Reshaping an antibody against an actinomycete glutaredoxin

An arginine stands on a helix of this glutaredoxin from Actinomycetes, offering a binder both a positive charge and a long stem to pack against. Our binder is an antibody Fv. The complexes described here are computer models, so every outcome is a prediction and none is a measurement.

Target: MAGEADEVRVYWRPGCPFCYALRLGLRLRRLPLPLRETNIWEDASAAGRVREITGGDETVPTVVVGSTTMVNPRPGAVVAAARSAC

Starting Fv: VH: EVQLLESGGGVVQPGGSLRLSCAASGFTFGFSVMNWVRQAPGRGLEWVSAIYDSDDRTYYADSVKGRFTISRDNSKNTLYLQMNSLRAEDTAVYYCAKSKYFKHGYIYTPRIKYWGQGTLVTVSS VL: DIVMTQSPLSLPVTPGEPASISCRSSQSVLTFFGLNFLDWYLQKPGQSPQLLIYLASNLLSGVPDRFSGSGSGTDFTLKISRVEAEDVGVYYCMQERHGIPTFGQGTRLEIK

Structure prediction before any mutation:
Amino acid sequence: MAGEADEVRVYWRPGCPFCYALRLGLRLRRLPLPLRETNIWEDASAAGRVREITGGDETVPTVVVGSTTMVNPRPGAVVAAARSAC
Amino acid sequence: EVQLLESGGGVVQPGGSLRLSCAASGFTFGFSVMNWVRQAPGRGLEWVSAIYDSDDRTYYADSVKGRFTISRDNSKNTLYLQMNSLRAEDTAVYYCAKSKYFKHGYIYTPRIKYWGQGTLVTVSS
Amino acid sequence: DIVMTQSPLSLPVTPGEPASISCRSSQSVLTFFGLNFLDWYLQKPGQSPQLLIYLASNLLSGVPDRFSGSGSGTDFTLKISRVEAEDVGVYYCMQERHGIPTFGQGTRLEIK
């Protein structure tokens, strides 16, 4: 099912204030799916995926929930996407 | 420039097997959402299968589950469709297709955009 | 699976006149964030399908502005304000909101 998900995947990098804010915001929320966080500076495959999504940039935070991808979302949008995809 | 070229089609008897290939270029292959879509002669389009990112998540239409396997070899920039236990109703032109992410606000969503020329599979009775 | 129903299945049109193609889904394709996961494709004679309109109403770059898409939820329409010879082919809607992607049956547009 292209619209269903089994995780919330957050791509982030060290030194990114928006990444820290989102990751904290999600940890303070009760997500209906497991939260998985990937540091793209330590994972070239993950960096490549972010570039494919954003059209060449490594813009983070980038959040994937099933077939829904969000760039620099607020925590509430991520929670809503997770509830819609579980 | 995205280019997709299918190969491996041909004539096969019912119950037989065939492996389709799709040679890809012009993009970072291993992180793309790739699809197979088929079209029986004189008929409409039918989505067959997709493979998502490096997790190798795969999806199949009910009509092909258990018989077809989608895979890819990132070192060769090649997408595959292994077709087993073929039936007459599998006769179709098979298209390799790539999705592209489209932006709307903060949402990015993959939509099928790039198509190869197709390769014909005929399952003769 | 979501069933996509197009009408008409055959659409002969006089050149220069408008055309309208309907697509109805068996379930809503509208997401909670307000996007309709419905796309339109054209397959010209002897060619592979090509994307025309994504997310119900967005024209792909290079598609003439005589094309437009509208609708939400379950009912969608593709319109051509003035049909030209190069518009001949089969038009398909496709949903990707629920389950596997599914196409409509296609609408064959022809010049009469």

Numbering runs sequentially along each chain. Binder residues carry a heavy-chain or light-chain label, and all others belong to the target, including that arginine, R49. Each candidate is made from, and compared with, the best design so far, called the parent.

The first candidate pairs heavy-chain S99Y and I107L in CDR-H3, where the serine grazes E52 and the isoleucine packs on M70. The ranking is essentially unchanged, and the parent stays. The tyrosine also only grazes E52, while the leucine brushes T68, T69 and M70. Neither seems to find a firmer hold.

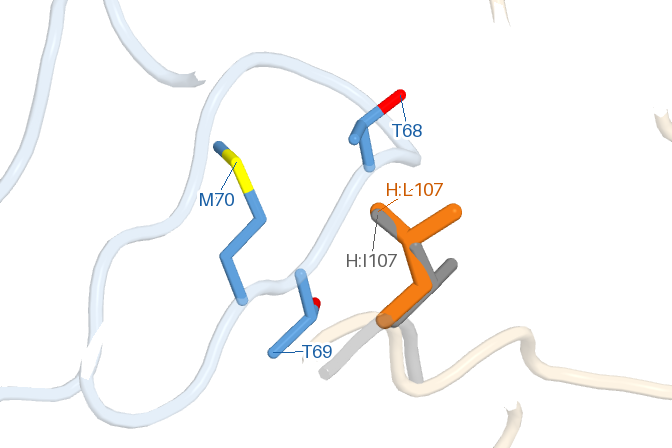
Heavy-chain I107L near T68, T69 and M70, with the old side chain gray, the new one orange and target residues blue. Here and below, any dashes link polar atoms that lie close in one sampled model; a bond that most other predictions lack is treated as absent in the text.

Next, heavy-chain I107P replaces the same M70 contact, together with light-chain G99S in CDR-L3, where the glycine lightly touches M1 and A2. The result is a large predicted loss, and both are dropped. No reliable pose emerges. Proline may distort the loop backbone, but the two swaps cannot be judged separately.

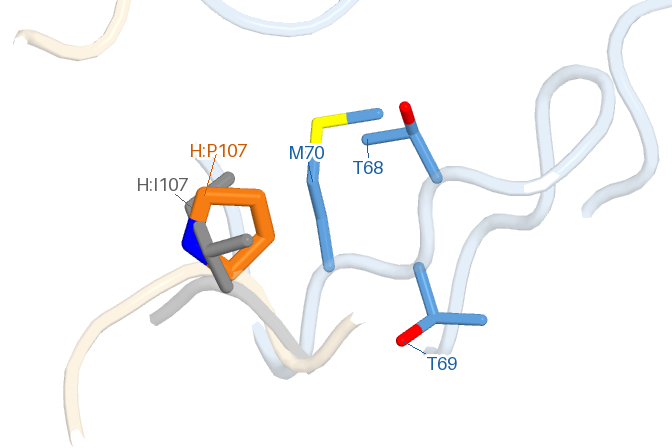
Heavy-chain I107P with target T68, T69 and M70.

Heavy-chain Y108F removes the hydroxyl from a CDR-H3 ring that rests on I53, T54, T69 and V71. It ranks level with the parent and is not kept. Phenylalanine loses the packing on T69 but retains the rest, along with a backbone hydrogen bond to T69, so the hydroxyl appears dispensable.

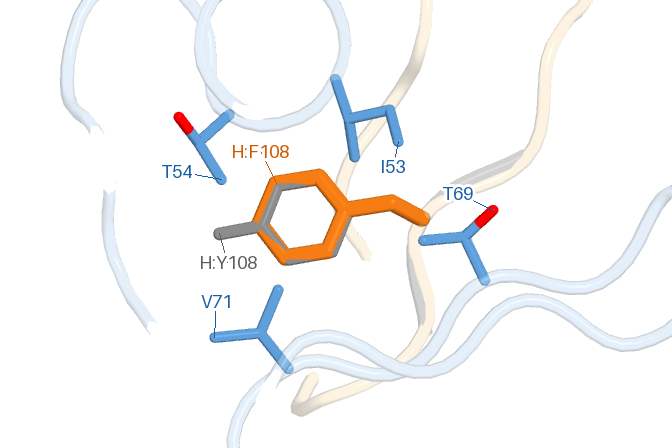
Heavy-chain Y108F among I53, T54, T69 and V71.

In CDR-H1, heavy-chain F31V shrinks a side chain lying across S45, G48 and R49. This is predicted to stabilize the complex, and the candidate becomes the parent. Valine packs on G48, R49 and E52. A compact side chain may sit more comfortably against this helix than a bulky ring does.

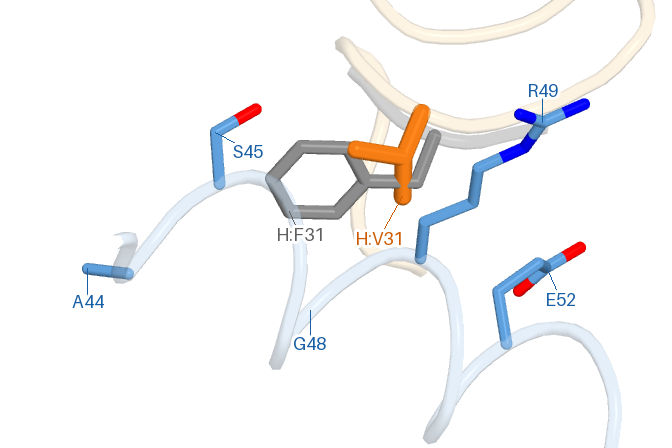
Heavy-chain F31V beside S45, G48, R49 and E52.

Light-chain G99M adds a long side chain to the glycine, whose backbone now hydrogen-bonds to A2. The prediction hardly moves, so glycine stays. Methionine packs on E4, G66 and S67, and light-chain R97 gains a hydrogen bond to S84, but the A2 bond disappears. The changes may cancel.

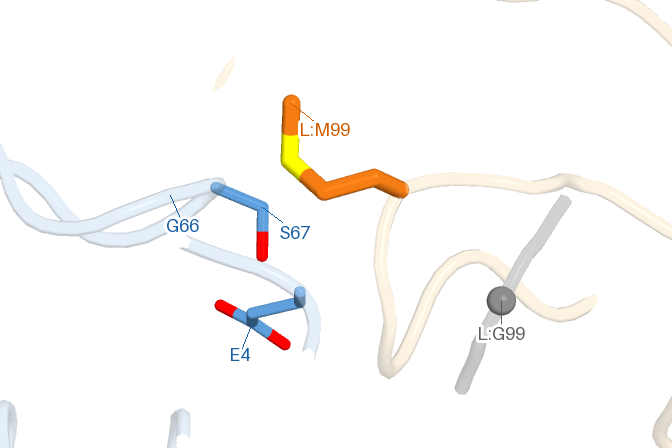
Light-chain G99M near E4, G66 and S67, with the old binder overlaid on the new pose.

Heavy-chain Y106F alters a CDR-H3 ring that covers M70, P73 and A77. It is expected neither to help nor to hurt, and is set aside. All that packing survives, as does a backbone hydrogen bond to V71. This nonpolar patch seems to have little use for the hydroxyl.

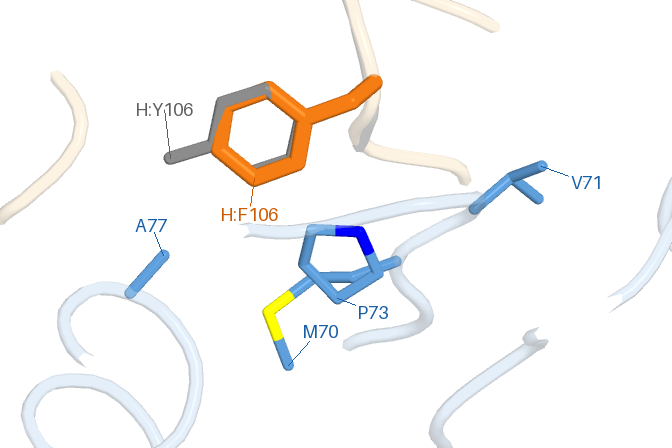
Heavy-chain Y106F with M70, V71, P73 and A77.

Light-chain F37Y puts a hydroxyl on a CDR-L1 ring that just reaches S67. The candidate ties with the parent, which remains. Tyrosine hydrogen-bonds to T68, and light-chain R97 again bonds to S84. Such bonds may merely replace ones the same groups would make with water.

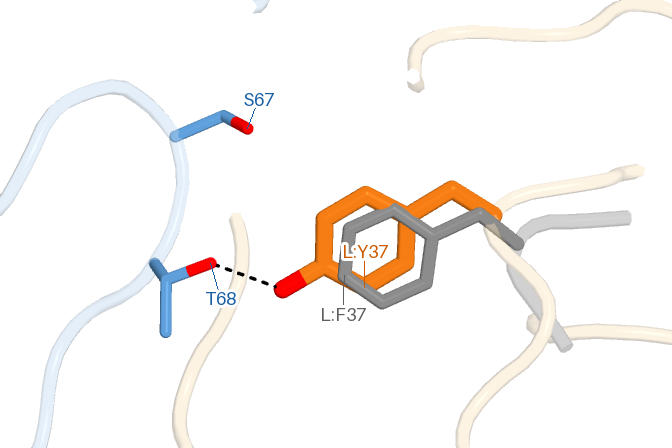
Light-chain F37Y next to S67 and T68.

Heavy-chain V33D and S54E introduce acids into CDR-H1 and CDR-H2. The valine has no stable target contact, and the serine skims S45. Together they give a predicted gain, and both are carried forward. The new aspartate forms a salt bridge with R49. The glutamate forms one with R9, hydrogen-bonds to Y11 and packs on S45 and R49. Meanwhile, heavy-chain D53 switches its salt bridge from R49 to R9, and heavy-chain D55 pairs with R36. Matching this cluster of arginines with negative charge is the likely benefit, though neither swap can claim it alone.

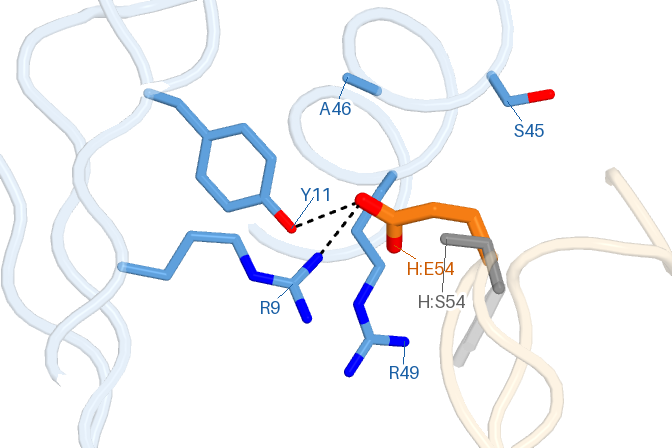
Heavy-chain S54E with R9, Y11, S45 and R49.

Light-chain F32G deletes a CDR-L1 ring that lies on A80, A81 and S84. It is predicted to destabilize the complex severely and is discarded. The model cannot place this binder with confidence. Those small residues probably form a flat helical surface that a ring can cover and glycine cannot.

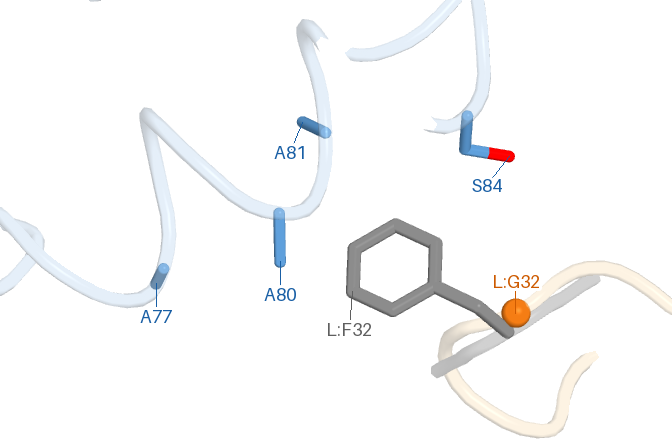
Light-chain F32G near A80, A81 and S84, with the variant overlaid on the parent's pose.

Heavy-chain Y52L in CDR-H2 comes with light-chain F33W in CDR-L1, replacing rings that pack on M1 and T68, respectively. The pair ranks far worse and is dropped. Again there is no trustworthy pose. Tryptophan might crowd T68, or leucine might support its loop poorly, but the cause is unresolved.

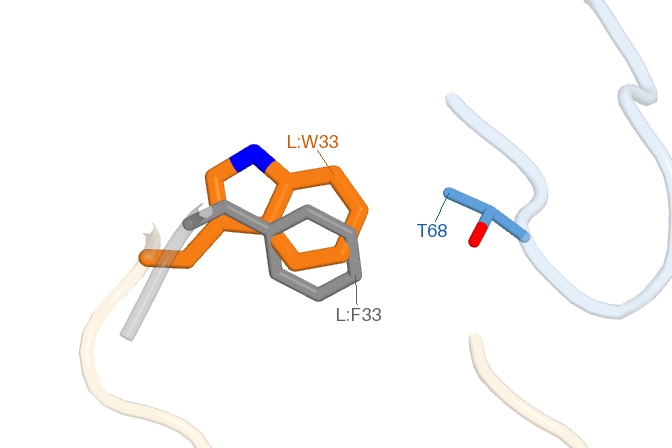
Light-chain F33W beside T68, with the variant overlaid on the parent's pose.

Heavy-chain I107W enlarges the side chain resting on M70. A large predicted loss follows, so isoleucine stays. The binder shifts, tryptophan lands on L31, L33, P34 and L35, and heavy-chain D53 and E54 lose their salt bridges to R9. The indole is probably too big for the original spot, which accepts the similarly sized leucine.

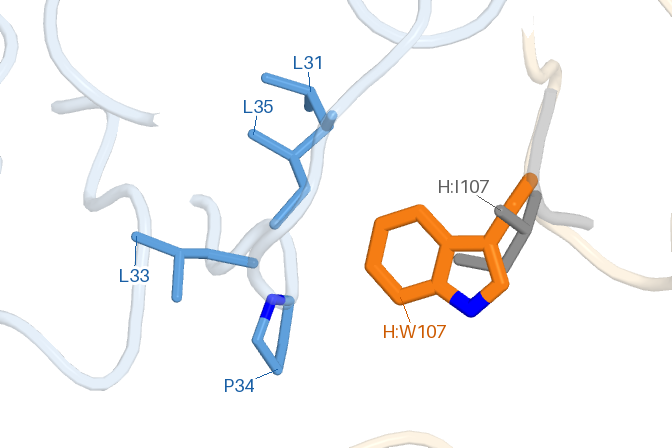
Heavy-chain I107W with L31, L33, P34 and L35, the old binder overlaid on the new pose.

Heavy-chain Y52R exchanges the ring on M1 for a flexible, positive side chain. This swap is expected to help, and it joins the parent. The arginine itself only brushes S67. Heavy-chain R57 is no longer close to the like-charged R9, but heavy-chain D53 loses its salt bridge to that residue. Relief of repulsion may contribute, although the contacts do not clearly explain the gain.

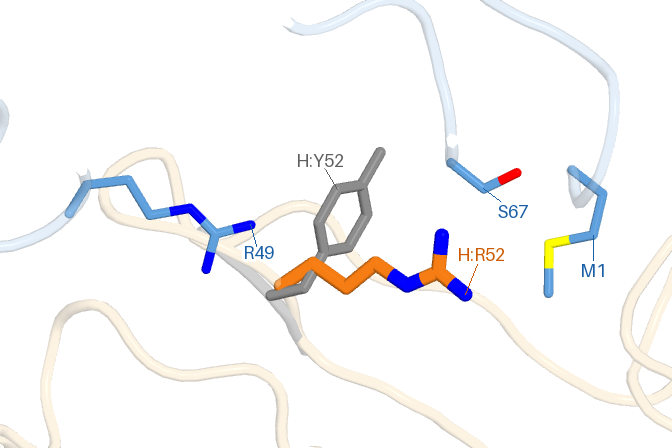
Heavy-chain Y52R with M1, R49 and S67.

Heavy-chain D53P replaces a CDR-H2 acid that now simply packs on R49. The predicted effect is neutral, and the parent stands. Proline packs on R49 too, while heavy-chain E54 trades its R9 salt bridge for packing on R9 and Y11. With other acids nearby, this position apparently needs no charge.

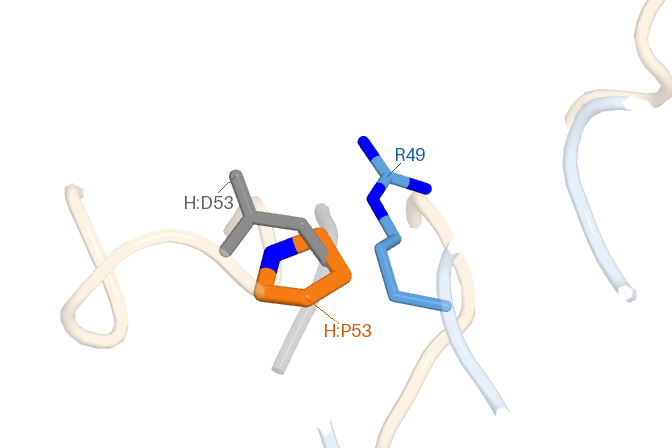
Heavy-chain D53P against R49.

Heavy-chain V31F restores the original ring where valine now touches S45, G48 and R49, and light-chain F32V shrinks the ring on A80, A81 and S84. The combination ranks worse and is not adopted. The restored phenylalanine meets the same residues as the valine it replaces, while the new light-chain valine reaches only S84. Earlier candidates suggest that either swap could cost something.

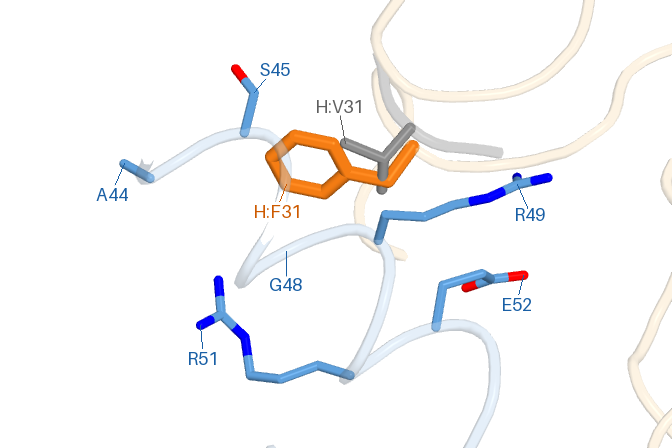
Heavy-chain V31F along S45, G48, R49 and E52.

Heavy-chain Y106I tries a branched aliphatic side chain in place of the ring on M70, P73 and A77. There is no clear predicted change, and tyrosine stays. Isoleucine gives up A77 but holds M70, P73 and the backbone bond to V71, so aromaticity seems optional here.

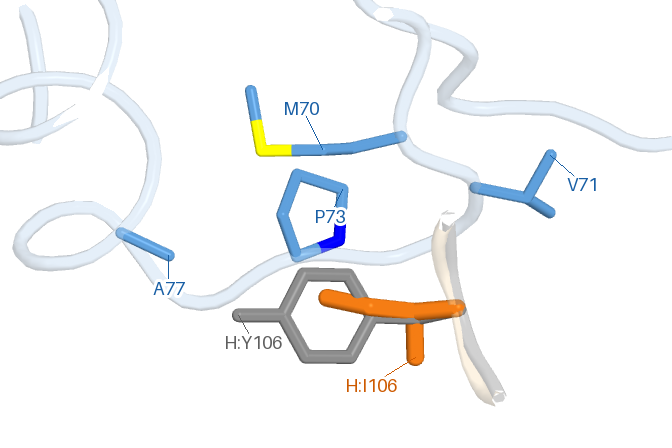
Heavy-chain Y106I with M70, V71, P73 and A77.

Heavy-chain S32I enlarges a CDR-H1 serine that lightly touches R49 and E52. It is expected to hurt and is left behind. Isoleucine packs on E52, and heavy-chain T28 gains hydrogen bonds to it. However, heavy-chain K98 loses its salt bridge with E52, and heavy-chain E54 and Y101 stop packing on R49. The added bulk seems to displace more useful contacts.

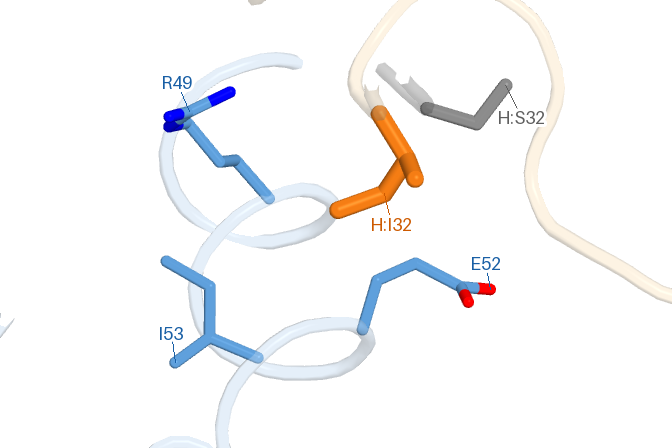
Heavy-chain S32I near R49, E52 and I53.

Heavy-chain S32R places a positive charge at that same spot beside R49 and E52. It is predicted to destabilize the complex, so serine remains. Arginine does form a salt bridge with E52, but heavy-chain Y101 again comes off R49, and heavy-chain R57 nears the like-charged R9. Two chemically different large residues both fare worse, which points to limited room.

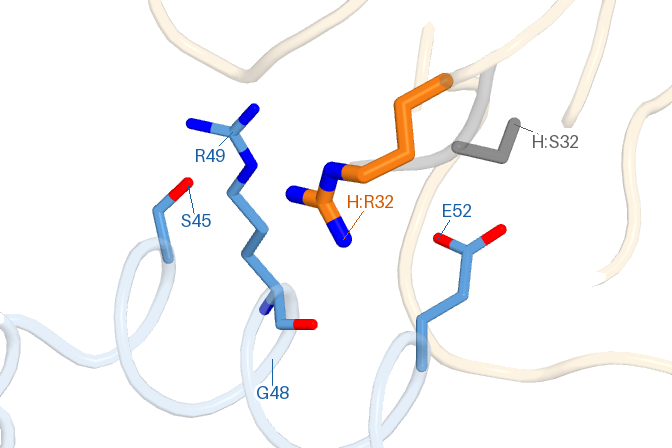
Heavy-chain S32R with S45, G48, R49 and E52.

Heavy-chain Y106L puts leucine in place of the ring over M70, P73 and A77. The outcome is a predicted loss, and the parent is kept. The backbone bond to V71 persists, but the side-chain packing is gone. Since phenylalanine and isoleucine both keep M70 and P73 and hold their rank, reaching those residues probably matters more than being hydrophobic.

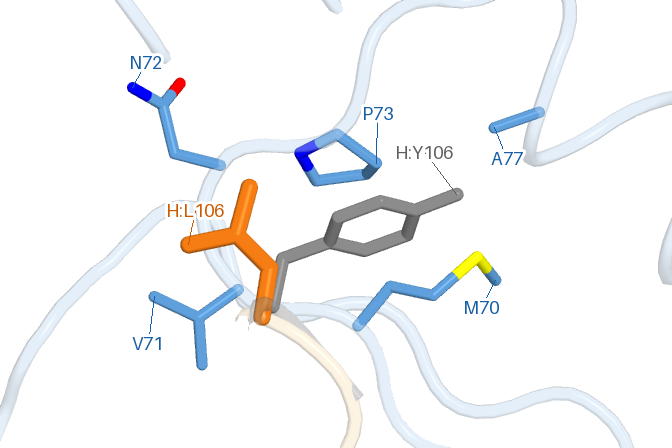
Heavy-chain Y106L with M70, V71, P73 and A77.

The best design overall carries heavy-chain F31V, V33D, Y52R and S54E, with an unchanged light chain. It ranks far better than the start, and its interface is predicted with confidence.

Final Fv: VH: EVQLLESGGGVVQPGGSLRLSCAASGFTFGVSDMNWVRQAPGRGLEWVSAIRDEDDRTYYADSVKGRFTISRDNSKNTLYLQMNSLRAEDTAVYYCAKSKYFKHGYIYTPRIKYWGQGTLVTVSS VL: DIVMTQSPLSLPVTPGEPASISCRSSQSVLTFFGLNFLDWYLQKPGQSPQLLIYLASNLLSGVPDRFSGSGSGTDFTLKISRVEAEDVGVYYCMQERHGIPTFGQGTRLEIK

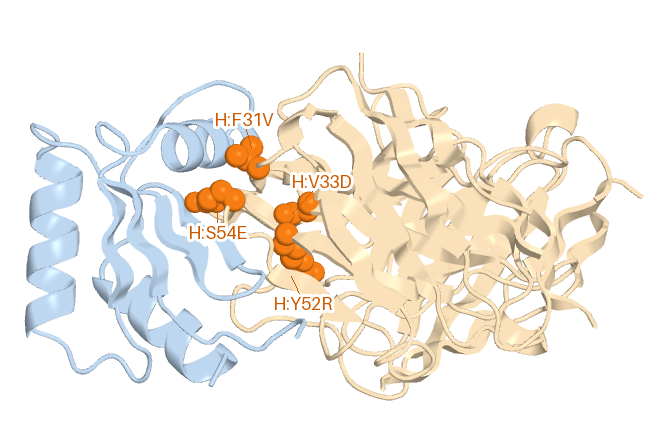
The whole final complex, with the target pale blue, the binder pale orange and side chains that differ from the start as orange spheres.

For this target, the predictions favor acids facing R49, R9 and R36, supplied by heavy-chain D33, E54 and D55. Along the R49 helix they prefer compact side chains, valine at heavy-chain 31 and serine at heavy-chain 32, with heavy-chain K98 paired to E52. Arginine is favored over tyrosine at heavy-chain 52, for uncertain reasons.

In CDR-H3, the models favor backbone hydrogen bonds to V71 and T69, flanked by nonpolar packing. Heavy-chain 106 should reach M70 and P73, as tyrosine, phenylalanine and isoleucine do. Heavy-chain 107 suits a medium aliphatic residue, and heavy-chain 108 takes tyrosine or phenylalanine over I53, T54 and V71. Light-chain 32 is best left as a ring on A80, A81 and S84. The predictions argue against stripping that ring, enlarging heavy-chain 32, putting leucine at heavy-chain 106 or tryptophan at heavy-chain 107, and adding a new contact at the expense of established ones.